Side-chain replacements in a minibinder against an F5/8 type C domain

A phenylalanine in a β-strand marks the site studied here, on the F5/8 type C domain-containing protein of Tigriopus californicus. A 68-residue minibinder is modelled against it, and the sequence shown may be just one domain of the protein. All structures and effects on binding come from a prediction model, and none has been measured in the laboratory.

Target sequence: MCNGIQGMYWLPRSNSTISGYFIMDLGLHMQIQQFKMRNDYHDVKNSGSKDIEIKISNYTDSAWMSVVNVTLDDPLLFGHCDTPLEVIKIPHAIICRYVFLIAHTSYRKAAALRYFDVE

Starting binder: MLVDIFDRDGELVDEIEAEDAELLIDKPDRTAVLRLRYRDEDGEPRERAFRFEIDEDGEMDLFEELDA

At the start, the binder's second strand pairs with the target's, backbone to backbone: binder Leu23 hydrogen-bonds to target Ile23, and binder Ile25 to target Ile23 and Asp25. Both side chains rest on target Phe22. In the following loop, binder Lys27 continues the pairing and forms a salt bridge with target Asp117. The binder's first strand reaches target Leu11 and Lys45, and its fifth reaches target Asn3, Ile5 and Gln6. All replacements are in the binder, and each mutant is built on and compared with the best design so far.

The mutant V3Y/L23R/D57R leaves predicted binding about the same and is not kept. Arg23 retains the backbone pairing and the contact with target Phe22, and adds target Trp10 and Leu11; its long aliphatic stem may stand in for leucine. Tyr3 and Arg57 only graze the target. The binder shifts, gaining a contact through its Met1 but losing those of its Leu2, Phe52 and Glu59.

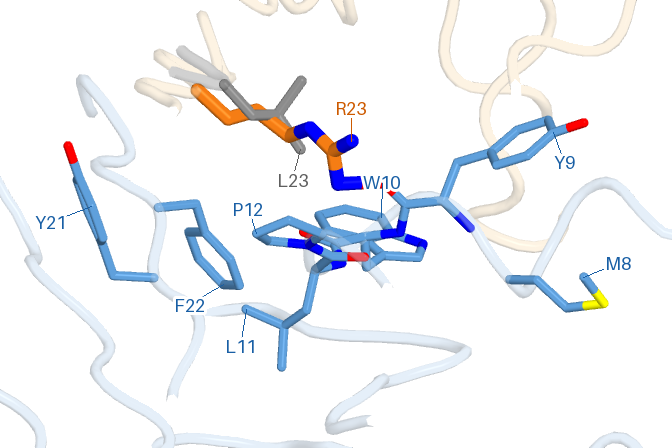
L23R near target Trp10, Leu11 and Phe22, with the old side chain gray, the new one orange and target residues blue. The close-ups each come from a single predicted structure, whose polar contacts are dashed; the text counts only contacts that most of the models share.

With D7N/M60N, the design is far less likely to bind, by the model, and no reliable pose emerges. Asp7 had only brushed target Gln6, whereas Met60, in the fifth strand, lay against target Ile5 and Gln6. A short polar asparagine may be a poor substitute for that nonpolar chain. The starting design stays.

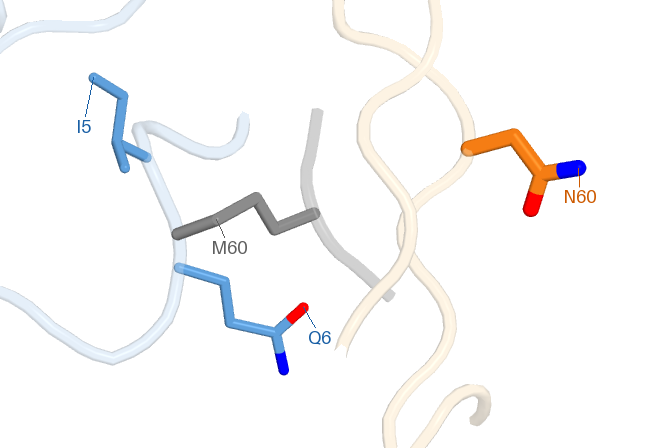
M60N beside target Ile5 and Gln6, with the mutant laid onto the earlier pose.

G58F/A68V improves predicted binding and becomes the best design so far. Gly58, in the fifth strand, has no side chain and hardly reaches target Arg114 and Tyr115. Phe58 packs against both, and against target Ile5 and Phe116. Position 68 makes no lasting contact either way, so the new ring on this partly aromatic patch is the likelier cause.

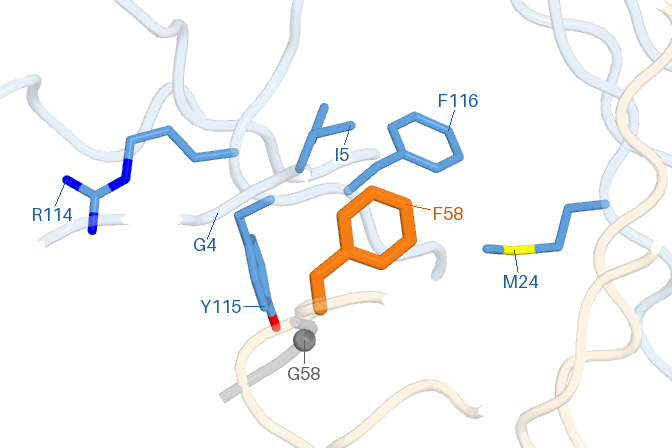
G58F among target Ile5, Arg114, Tyr115 and Phe116.

The modelled interaction gets stronger with F52Y/E59K, and both replacements are carried forward. Position 52, in the fourth strand, now has no steady target contact with either ring, and Lys59 gives up the contact of Glu59 with target Asn3. The contacts do not explain the gain.

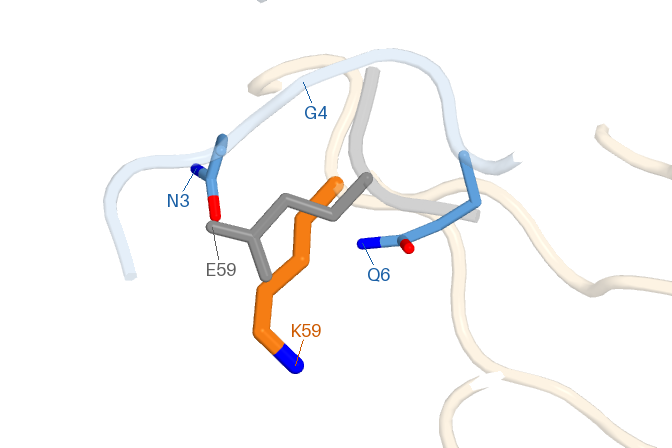
E59K near target Asn3, Gly4 and Gln6.

L2M/E22L is predicted to be harmless but no improvement, and is set aside. Met2 loosens the first strand's contact with target Leu11, and Leu22 lies on target Ile23 where Glu22 lay on target Tyr21. As the binder moves, its Met1 and Phe6 find new partners, while its Leu24 and Ile25 lose packing on the target strand. These changes may offset each other.

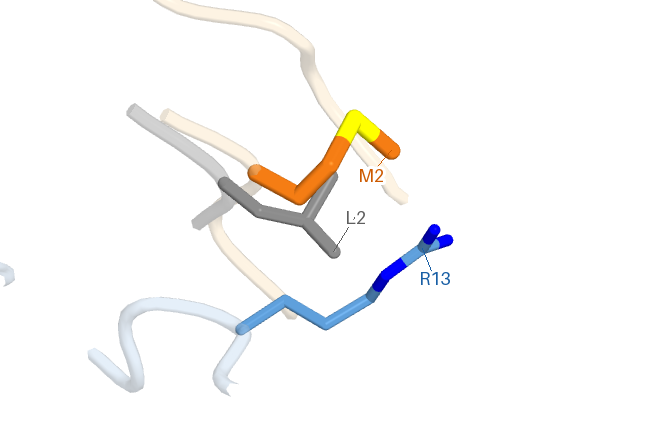
L2M near target Arg13, with the old binder laid onto the new pose.

For F6W/L24M, predicted binding is essentially unchanged, and the best design so far stands. The larger Trp6 keeps the contact with target Lys45 and adds target Ile5, while Met24 sits on target Ile23 as leucine did. Both positions appear to tolerate these nonpolar exchanges.

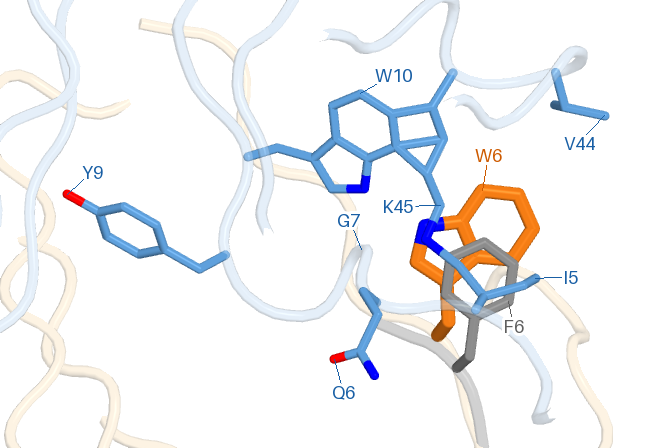
F6W near target Ile5 and Lys45.

M1Y/I25V/Y52L sharply reduces predicted binding, leaves no dependable pose and is dropped. Met1 and Tyr52 had little or no target contact, but Ile25 covered target Phe22 and Met24 from the paired strand. Valine is one carbon shorter and may cover them less well, although the other replacements could also contribute.

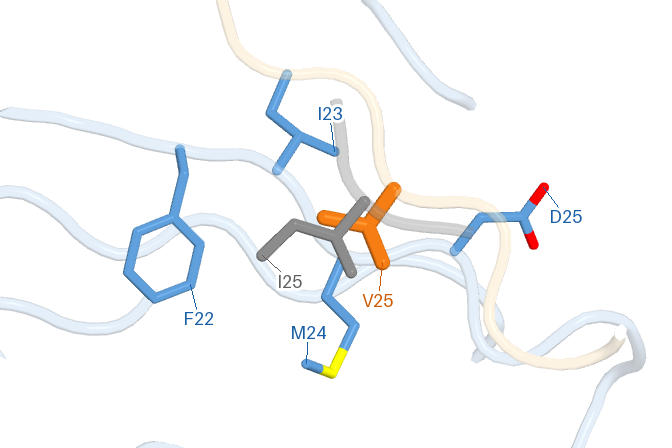
I25V beside target Phe22 and Met24, with the mutant laid onto the earlier pose.

The modelled interface deteriorates greatly with M1L/F58Y, which is discarded. Leu1 gains packing on target Trp10, Gly20 and Tyr21. Tyr58 keeps target Tyr115 but leaves Arg114 and Phe116, instead meeting target Leu85 and making a backbone hydrogen bond with target Arg38. The added hydroxyl may fit poorly where the plain ring sat.

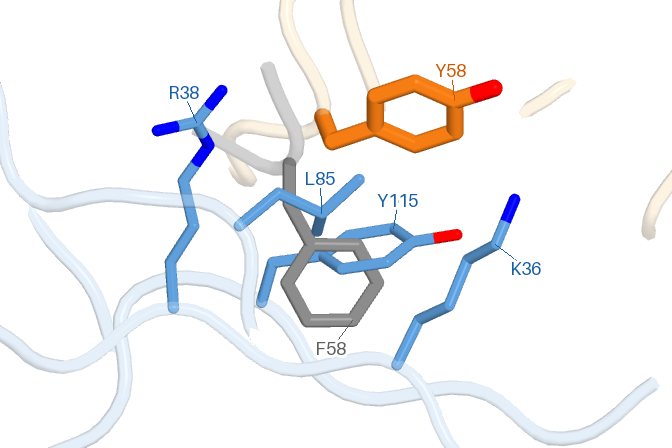
F58Y near target Arg38, Leu85 and Tyr115, with the old binder laid onto the new pose.

L2I/K59L makes the modelled interaction weaker and is not adopted. The β-branched Ile2 only skims target Leu11, on which leucine packed. Leu59 gains contacts with target Gly4 and Gln6, but removes a lysine that arrived with an earlier gain. Either replacement could be responsible.

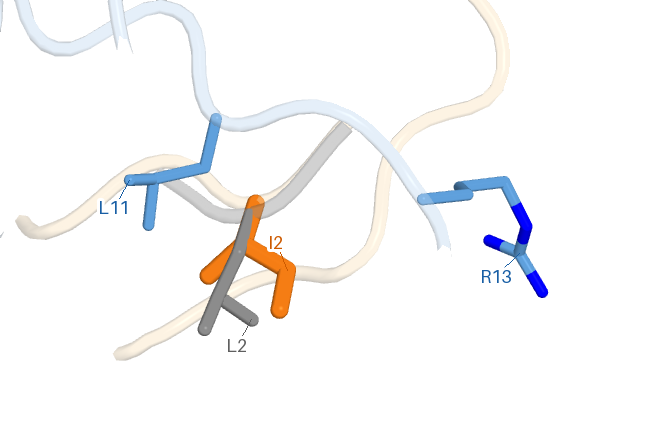
L2I near target Leu11 and Arg13.

D20E/L23E/F58Y is predicted to be very harmful and is rejected. In a shifted pose, Glu20 loses the hydrogen bond of Asp20 to target Tyr21. Glu23 preserves the strand pairing but puts a carboxylate against target Phe22. Tyr58 hydrogen-bonds to target Asp117, yet again keeps only target Tyr115 of its packing partners, suggesting that a polar bond does not replace that packing.

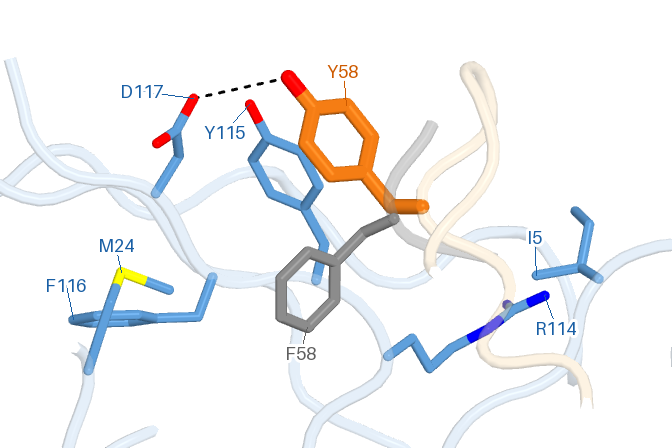
F58Y among target Arg114, Tyr115, Phe116 and Asp117.

By the model, L2I/L23I/M60Q is much less likely to bind, so it is not retained. Ile2 again slackens the contact with target Leu11, while Ile23 keeps leucine's interactions and adds target Met8. Met60 by now only brushes target Ile5 and Gln6, and Gln60 only brushes target Met8. These modest changes do not account for so large a loss, though an amide at position 60 again accompanies one.

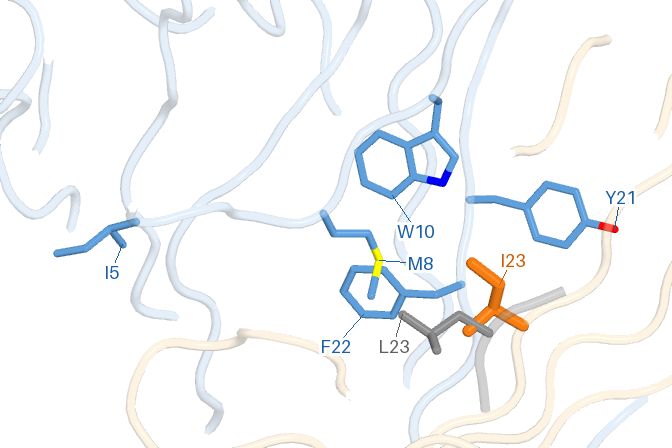
L23I near target Met8 and Phe22.

Predicted binding is reduced by F6L/M60Y, and the best design so far remains. Leu6 trades target Lys45 for Tyr9 and His42. Tyr60 packs on target Gly7, Met8, Arg114 and Tyr115, and hydrogen-bonds to the backbone of target Arg114 and Phe116. However, the binder shifts, its Leu24 leaves target Ile23, and its Ile25 loses target Phe22 and the backbone bond to target Ile23. The new contacts seem to come at the expense of the strand pairing.

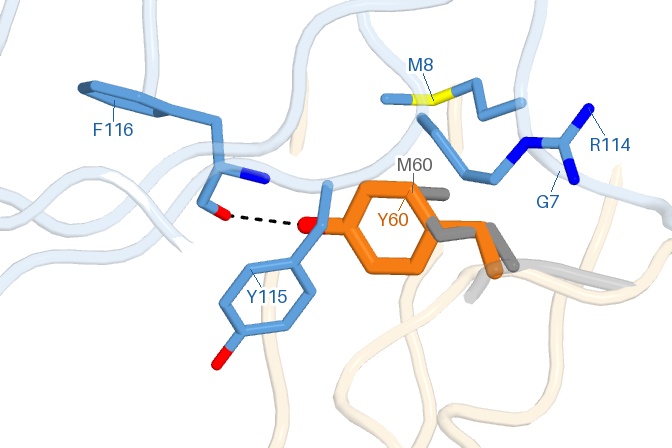
M60Y among target Met8, Arg114, Tyr115 and Phe116, with the old binder laid onto the new pose.

A21V/E22K weakens the modelled interaction and is left behind. Val21 now packs on target Phe22 and pairs with target Ile23, the role of binder Leu23, which suggests that the strand has slipped in register. Lys22 lacks the packing of Glu22 on target Tyr21. The binder's first strand gains contacts, but its Asp20, Leu24 and Ile25 lose some of theirs.

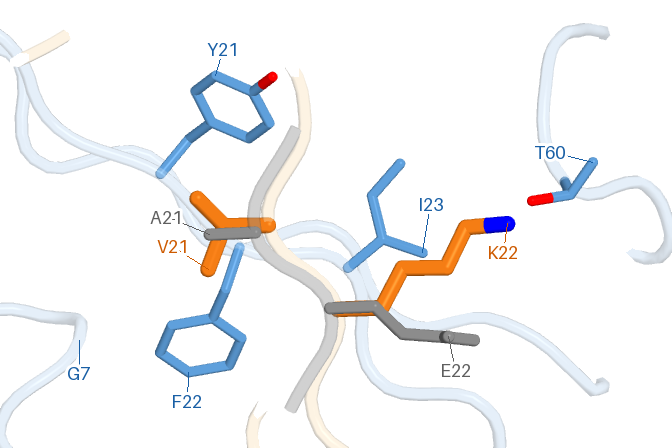
A21V/E22K near target Tyr21, Phe22 and Ile23, with the old binder laid onto the new pose.

F58G/K59E, which restores two starting residues, lowers predicted binding greatly and is not kept. The pose moves, and Gly58 makes only glancing contact where the ring packed on target Arg114, Tyr115 and Phe116. Glu59 picks up target Gln6, evidently without compensating.

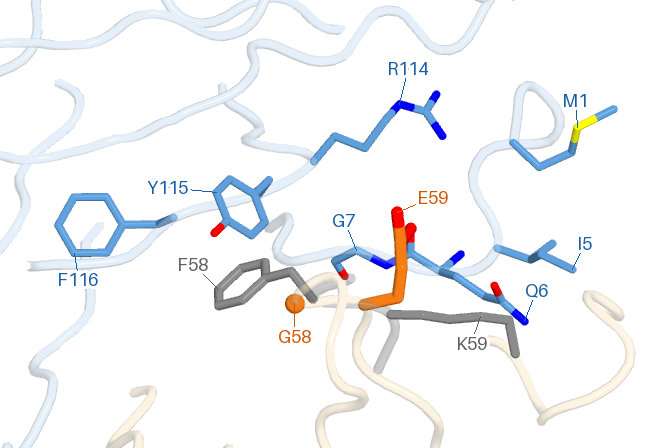
F58G/K59E near target Gln6, Arg114, Tyr115 and Phe116.

With L23F/F58G the modelled interface deteriorates, and the mutant is set aside. Phe23 keeps leucine's backbone pairing and its contact with target Phe22, but Gly58 again vacates the aromatic patch. The binder shifts, breaking the salt bridge from its Glu17 to target Arg13 and the hydrogen bond from its Asp20 to target Tyr21. The missing ring is the feature shared with the previous mutant.

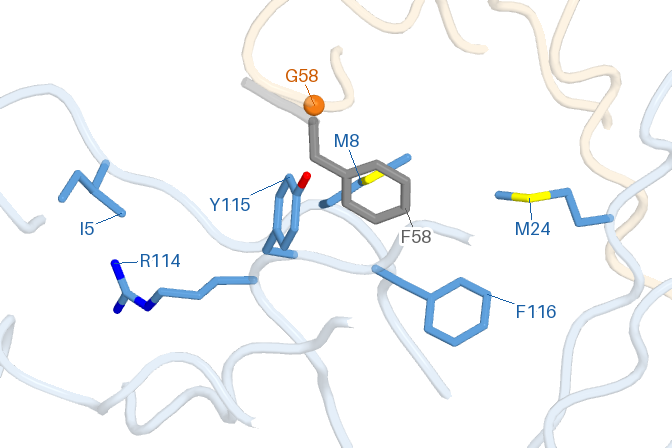
F58G near target Met8, Arg114, Tyr115 and Phe116.

E17R/K27Q/F58N is far less likely to bind, by the model, and is discarded without a trustworthy pose. Arg17 puts a positive charge where glutamate paired with target Arg13, neutral Gln27 cannot keep the salt bridge to target Asp117, and Asn58 removes the ring. Any of these could matter.

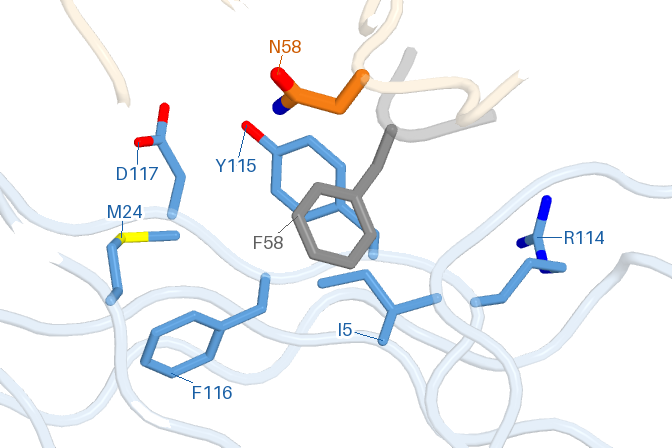
F58N near target Arg114, Tyr115 and Phe116.

D14A/L24I/M60F is predicted to be helpful and becomes the best design so far. Position 14 has no steady target contact before or after, and Ile24 touches target Ile23 more lightly than leucine did. Phe60 packs on target Met8, whereas methionine only grazed target Ile5 and Gln6. Aromatic rings pack well against methionine, making this a plausible, though not isolated, source of the gain.

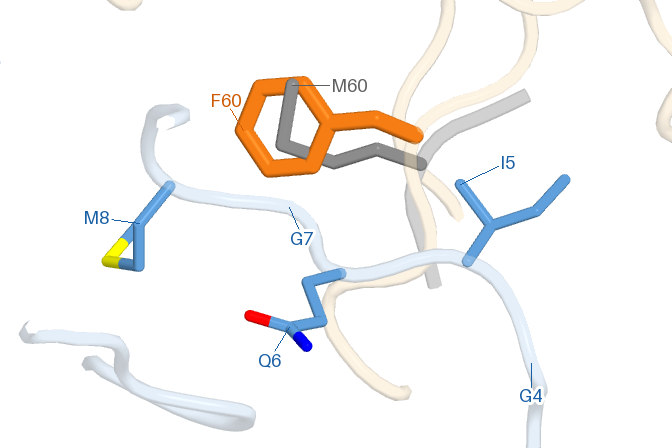
M60F near target Ile5, Gln6 and Met8.

D4N/E22D reduces predicted binding and is not carried forward. Asn4 loses the faint contact of Asp4 with target Lys45, Asp22 brushes target Tyr21 as glutamate did, and binder Ala21 gains a backbone hydrogen bond to that tyrosine. Losing a negative charge near the lysine may matter, but the contacts explain little.

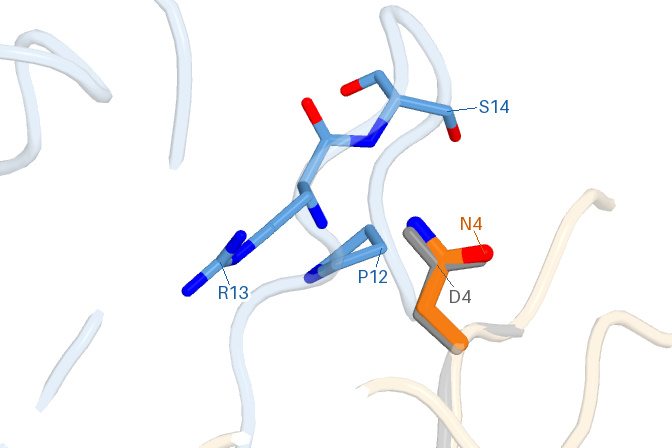
D4N near target Pro12, Arg13 and Ser14, with the old binder laid onto the new pose.

The modelled interaction gets much weaker with L2R/I25D/K27L, which yields no credible pose and is dropped. Arg2 brings a like charge to where leucine packed on target Arg13. Asp25 places a carboxylate where isoleucine covered target Phe22 and Met24, and Leu27 gives up the salt bridge to target Asp117. Each is chemically unfavorable, and their effects cannot be separated.

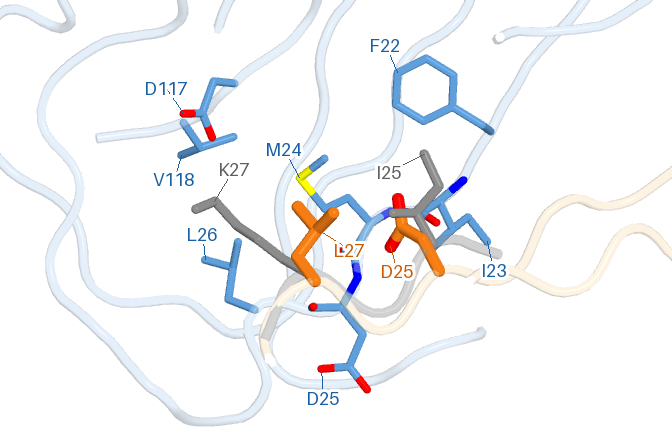
I25D/K27L near target Phe22, Met24 and Asp117, with the mutant laid onto the earlier pose.

The best design overall carries D14A/L24I/F52Y/G58F/E59K/M60F/A68V. Its interface is confidently modelled, and its predicted binding is far better than that of the starting design.

Final binder: MLVDIFDRDGELVAEIEAEDAELIIDKPDRTAVLRLRYRDEDGEPRERAFRYEIDEDFKFDLFEELDV

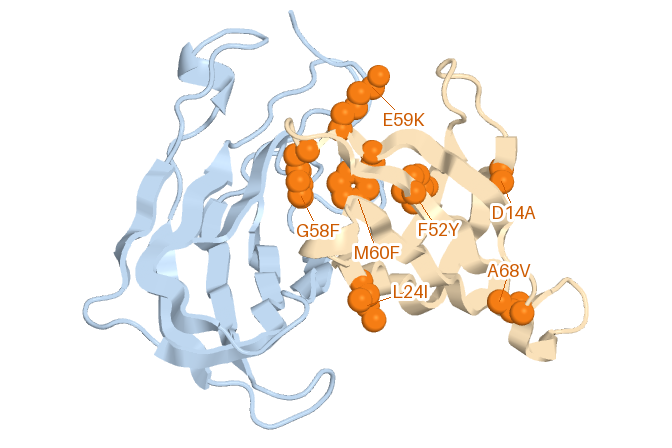
The final complex, with the target pale blue, the binder pale orange and side chains that differ from the start as orange spheres.

The predictions favor a binder that pairs its strand with the backbone of target Ile23 and Asp25 and covers target Phe22 and Met24. Binder position 25 fares best as isoleucine, while position 23 suits leucine and can tolerate arginine. Lysine at position 27 extends the pairing and balances target Asp117. In the fifth strand, phenylalanine is favored at position 58, against target Arg114, Tyr115 and Phe116, and at position 60, against target Met8. Leucine at position 2 supplies packing at the edge of the site.

The predictions disfavor mutants with glycine, asparagine or tyrosine at position 58, an amide or tyrosine at 60, valine or aspartate at 25, or no positive charge at 27. Added contacts bring no predicted gain when they disturb the strand pairing. Because every mutant combines replacements, these preferences are inferences from the pattern as a whole.